The starting design is an antibody Fv that sits across helices, strands and a loop of its target, sulfiredoxin from Schizosaccharomyces pombe. All structures and outcomes here are computed predictions, untested by experiment.

Target: MTSIHTGSNNNIVELDMSELIRPIPPVLDMNKVNSMMETMTGKTPPASCGLTSEDLEAGELPPVDVLTFKKSGKPYYFAFGGCHRLRAHDEAGRKKVRCKLVNCSPNTLRLYLGASANKFLDSD

Starting design: VH: EVQLVQSGAEVKKPGSSVKVSCKASGGNFLRLDLSWVRQAPGQGLEWMGGILVLFDIINYAQKFQGRVTITADESTSTAYMELSSLRSEDTAVYYCARLGSNELYLPDNDHSWGQGTLVTVSS VL: NFMLTQPHSVSESPGKTVTISCTRSSGSVGGFYTYWYQQRPGSAPTTVIYRNNKRPSGVPDRFSGSIDSSSNSASLTISGLKTEDEADYYCQSQEVDTNILVFGGGTKLTVL

Numbering is sequential along each chain. Binder residues are marked heavy or light, and all others belong to the target.

In CDR-H2, heavy Leu54 and Phe55 cover a hydrophobic patch around the target's Phe78 and Phe120. CDR-H3 lies along the loop containing Arg22. Light Tyr33, Arg51 and Lys54 make polar contacts with the target helix carrying Arg87 and Asp90. Each variant is built on the best design so far, the baseline.

## Two charges in CDR-L1

Is predicted binding tighter or looser after light G30R+F32D? Tighter. The glycine offers only a backbone hydrogen bond to Arg87. Light Arg30 keeps it, rests against Met30, hydrogen-bonds to Asn34 and forms a salt bridge with Glu91, which plausibly outweighs the like charge of nearby Arg87. Light position 32 only grazes Arg87 either way, though its effect is not isolated. Both mutations enter the baseline.

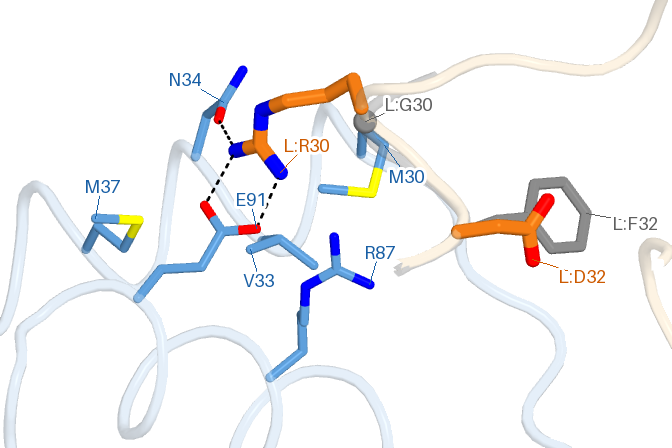
Light G30R+F32D near Met30, Asn34, Arg87 and Glu91, with old side chains gray, new ones orange and target residues blue. Only one of the repeated predictions is pictured each time, with dashes for its possible hydrogen bonds; some don't hold up in repeat predictions, and the text doesn't count them.

## Larger side chains in two loops

Does heavy N102Q+P107L with light Y33W make a better predicted binder? No, it is on par with the baseline, which stays. Heavy Leu107 gains contact with Met17 and Asp90, while heavy Gln102 finds no steady partner. Light Trp33 loses the tyrosine's hydrogen bonds to Arg87 and Asp90. The pose shifts, and gains may cancel losses.

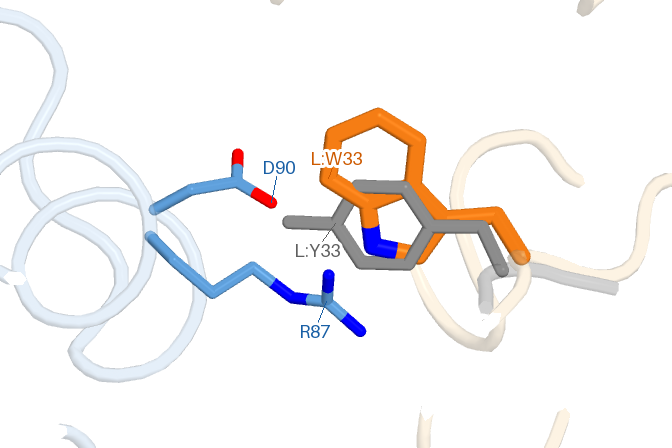
Light Y33W beside Arg87 and Asp90.

## A ring at light 30

How does light R30Y compare with the baseline in predicted affinity? It falls short. Tyrosine still touches Met30 and hydrogen-bonds to Asn34, but cannot form the salt bridge with Glu91. This suggests that the charge pair matters.

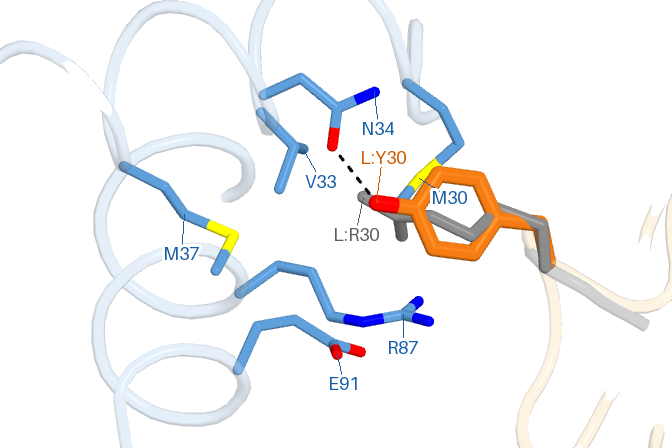
Light R30Y near Met30, Asn34 and Glu91.

## Polar swaps in the heavy chain

Does heavy R31Q+Y105D tighten or loosen modelled binding? It loosens it. In CDR-H1, heavy Gln31 lies against Ile21 and Tyr76 but lacks the arginine's hydrogen bonds to the backbone of Ser18 and Glu19. Heavy Asp105 gives up the tyrosine's packing against Arg22. Either mutation could be responsible.

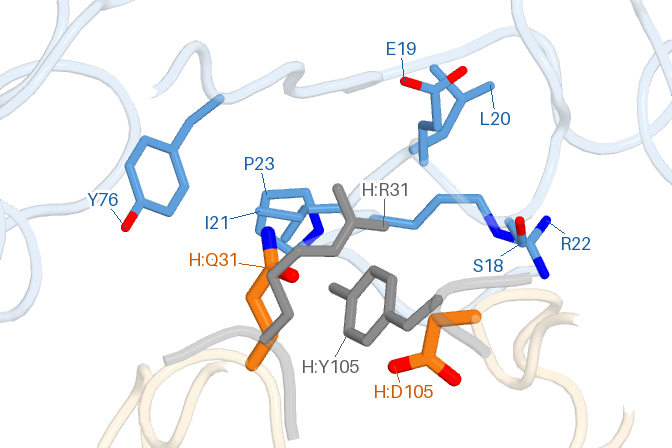
Heavy R31Q+Y105D near Ser18, Glu19, Arg22 and Tyr76.

## Position 30 on both chains

Is heavy L30E with light R30I expected to bind better? No, far more poorly. Heavy Glu30 gains a salt bridge with Lys74 and a hydrogen bond to Tyr76. Light Ile30 still touches Met30, but its nonpolar side chain cannot bond to Asn34 or Glu91, a likely part of the cost.

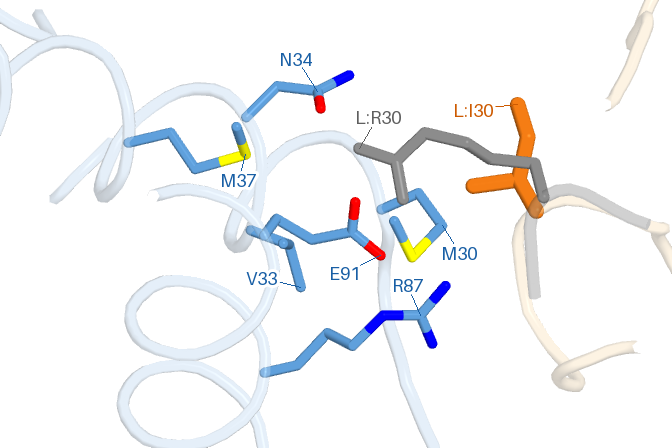
Light R30I near Met30, Asn34 and Glu91.

## Replacing two arginines

Where does heavy R31K with light R30S stand in computed affinity? Far below the baseline. Heavy Lys31 keeps the charge but loses the bonds to the Ser18 and Glu19 backbone. Light Ser30 retains only the backbone bond to Arg87, apparently too short to reach the arginine's other partners.

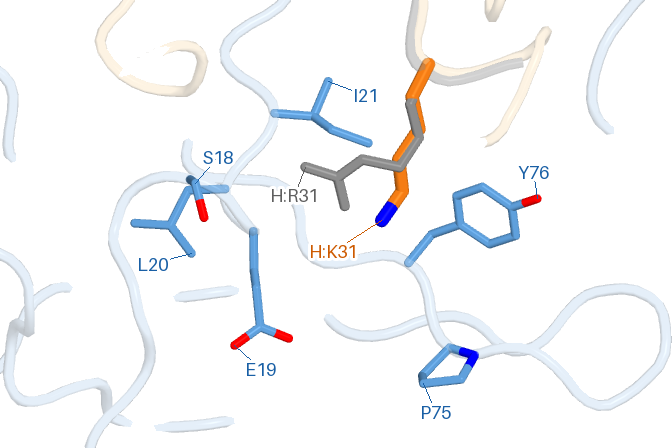
Heavy R31K near Ser18, Glu19, Ile21 and Tyr76.

## A pair of valines

Tighter or looser predicted binding after heavy F55V with light D97V? Neither, really, so the baseline stays. Heavy Phe55 touches Pro23, Phe78, Leu113, Ser116 and Phe120, whereas valine reaches only Leu113. Light position 97 remains at the fringe, near Pro25. The contacts do not explain why so much lost packing is tolerated.

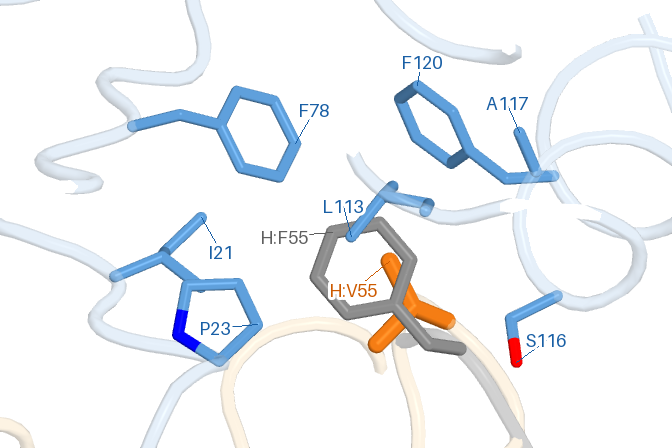
Heavy F55V among Pro23, Phe78, Leu113 and Phe120.

## Lysine at light 30

Is the light R30K version a better binder in the model? No, it is a far poorer one. Lysine keeps the backbone bond to Arg87 but loses Met30, Asn34 and Glu91, and the pose shifts. Charge alone seems insufficient here: arginine's longer reach and flat, hydrogen-bonding tip probably let it engage several partners at once.

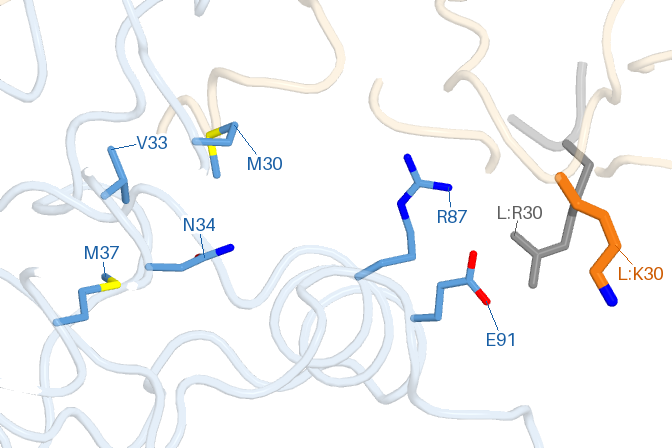
Light R30K near Asn34, Arg87 and Glu91.

## Glycine in CDR-H3

How does heavy Y105G compare in predicted affinity? It matches the baseline closely and is not kept. The ring's contact with Arg22 disappears, while neighboring heavy Leu104 picks up Met17 and Asp90, perhaps compensating.

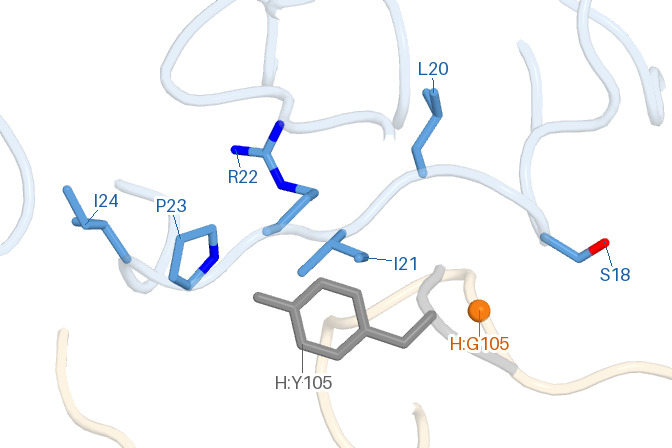
Heavy Y105G beside Ser18, Leu20 and Arg22.

## Changes in CDR-H3 and CDR-L1

Is modelled binding tighter or looser after heavy L104Y+Y105T with light R30G? Much looser. Heavy position 104 trades Leu86 for Pro23, Pro25 and a backbone hydrogen bond with Arg22, while heavy Thr105 only brushes that loop. The pose shifts, and light Gly30 loses all the arginine's side-chain contacts, a likely contributor given the single mutations there.

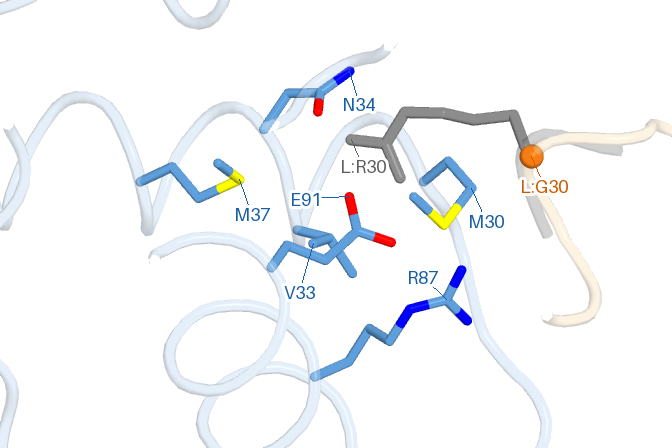
Light R30G near Met30, Asn34 and Glu91.

## A pair of tyrosines

Does heavy R31Y with light D97Y give a better predicted binder? No, a poorer one. Light Tyr97 settles against Val27, but heavy Tyr31 drops the bonds to the Ser18 and Glu19 backbone. Heavy Leu54 also leaves Tyr76 and Phe78, which may add to the cost.

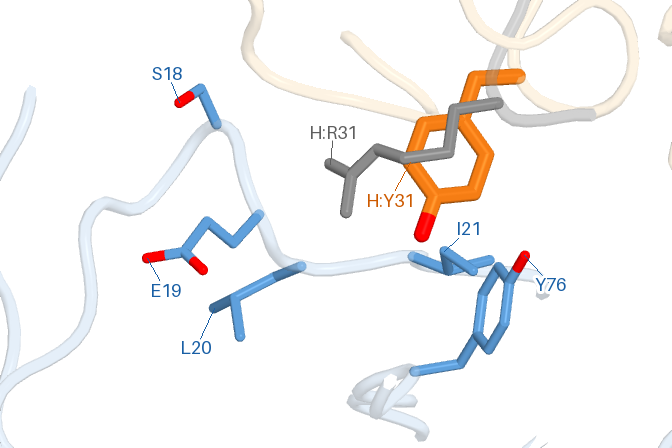
Heavy R31Y near Ser18, Glu19, Ile21 and Tyr76.

## Asparagine at heavy 105

How does the computed affinity of heavy Y105N compare? It is about level, and the baseline is unchanged. Asparagine loses the packing against Arg22 and merely grazes Ser18. As with glycine, the ring appears dispensable in this setting.

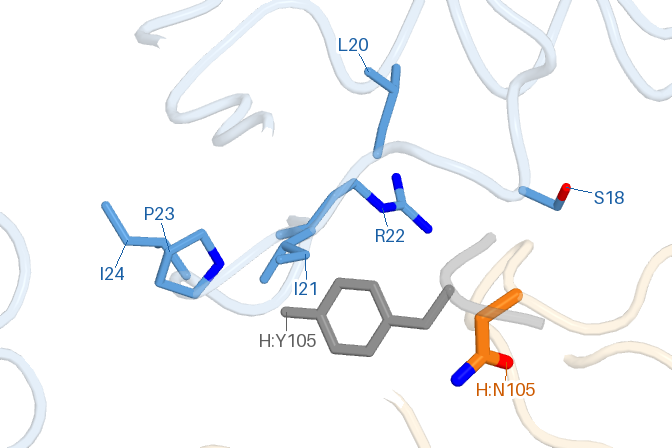
Heavy Y105N beside Ser18 and Arg22.

## Mutations in three loops

Tighter or looser predicted binding after heavy R31N+E103Y with light Q94S? Tighter. Heavy Glu103 has no steady contact, whereas tyrosine there lies against Pro23 and Pro25 and pairs backbone to backbone with Arg22. Aromatic rings suit proline surfaces, so this may outweigh the bonds to Ser18 and Glu19 lost at heavy position 31. Light Ser94 makes no lasting contact. No mutation is isolated, and all three join the baseline.

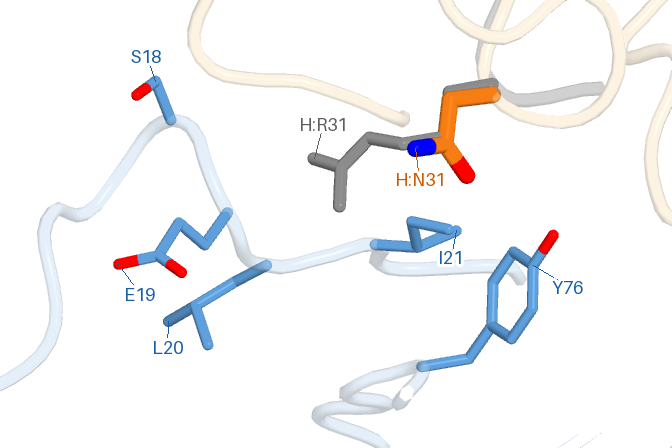
Heavy R31N near Ser18, Glu19, Ile21 and Tyr76.

## A lysine and two serines

Is heavy I57K with light R30S+G31S expected to bind better than this new baseline? No, worse. Heavy position 57 stays peripheral, and both light serines preserve the backbone bonds to Arg87. Losing light Arg30's hold on Met30, Asn34 and Glu91 is again the likeliest cause.

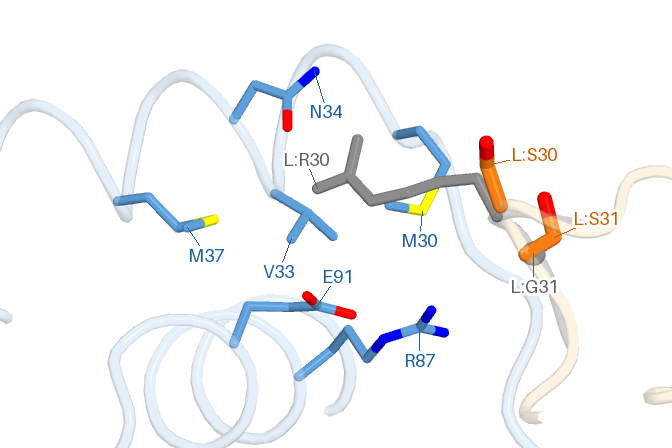
Light R30S+G31S near Asn34, Arg87 and Glu91.

## Tyrosine, aspartate and valine

Where does heavy L30Y with light G31D+T98V land in predicted affinity? Close to the baseline, which stays. Heavy Tyr30 touches Tyr76 less than leucine does, and light position 98 still only skims Pro25. Light Asp31 keeps the bond to Arg87, which uses its backbone and so may need no particular side chain.

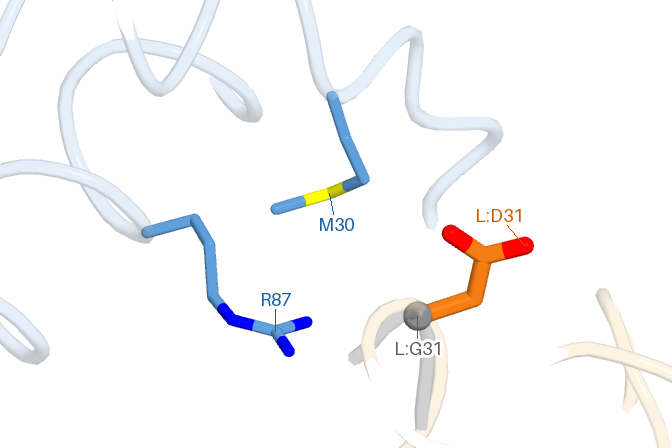
Light G31D beside Met30 and Arg87.

## Replacing two aromatic rings

Does heavy F55A+Y105M tighten or loosen modelled binding? Neither, and the pair is not kept. Heavy Tyr105 now contacts Met17, Arg22, Leu86 and Asp90, and flexible methionine reaches them all. Heavy Ala55 gives up the ring's packing but makes a backbone hydrogen bond to Ser116. Heavy Leu30 gains Lys71 and Phe120, possibly offsetting the loss.

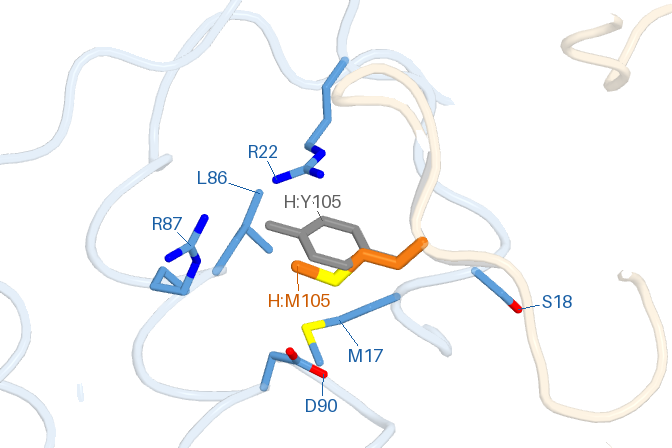
Heavy Y105M among Met17, Arg22, Leu86 and Asp90.

## An isomer in CDR-H2

Is the heavy L54I version the better predicted binder? Yes. Isoleucine keeps leucine's contacts with Tyr76, Phe78 and Phe120 and adds Ile21, while heavy Leu30 also reaches Phe120. Branching closer to the backbone seems to fit this hydrophobic patch more snugly. The mutation is kept.

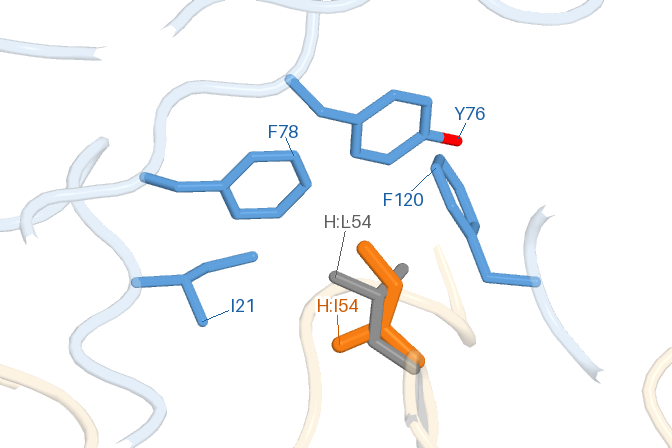
Heavy L54I among Ile21, Tyr76, Phe78 and Phe120.

## What this target wants

The best design carries heavy R31N+L54I+E103Y and light G30R+F32D+Q94S, and is predicted to bind far better than the start.

Final design: VH: EVQLVQSGAEVKKPGSSVKVSCKASGGNFLNLDLSWVRQAPGQGLEWMGGILVIFDIINYAQKFQGRVTITADESTSTAYMELSSLRSEDTAVYYCARLGSNYLYLPDNDHSWGQGTLVTVSS VL: NFMLTQPHSVSESPGKTVTISCTRSSGSVRGDYTYWYQQRPGSAPTTVIYRNNKRPSGVPDRFSGSIDSSSNSASLTISGLKTEDEADYYCQSSEVDTNILVFGGGTKLTVL

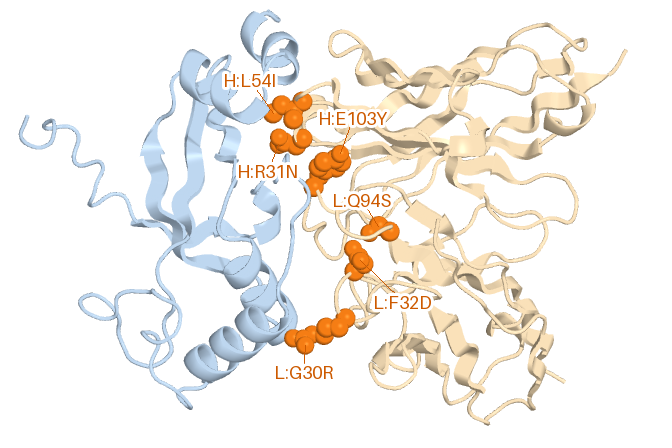
The final complex, with the target pale blue, the binder pale orange and side chains that differ from the start as orange spheres.

The predictions most clearly favor arginine at light 30, spanning Met30, Asn34 and Glu91. Beside it, light Tyr33, Arg51 and Lys54 supply hydrogen bonds and positive charge around the target's Asp90. On the heavy chain, they favor isoleucine at 54 for the hydrophobic patch and, less certainly, tyrosine at 103 against Pro23 and Pro25.

Heavy positions 55 and 105 are more forgiving than their contacts suggest, although 55 is only changed alongside other mutations. The main thing to avoid is replacing light Arg30, even with lysine, since every such variant lowers predicted affinity.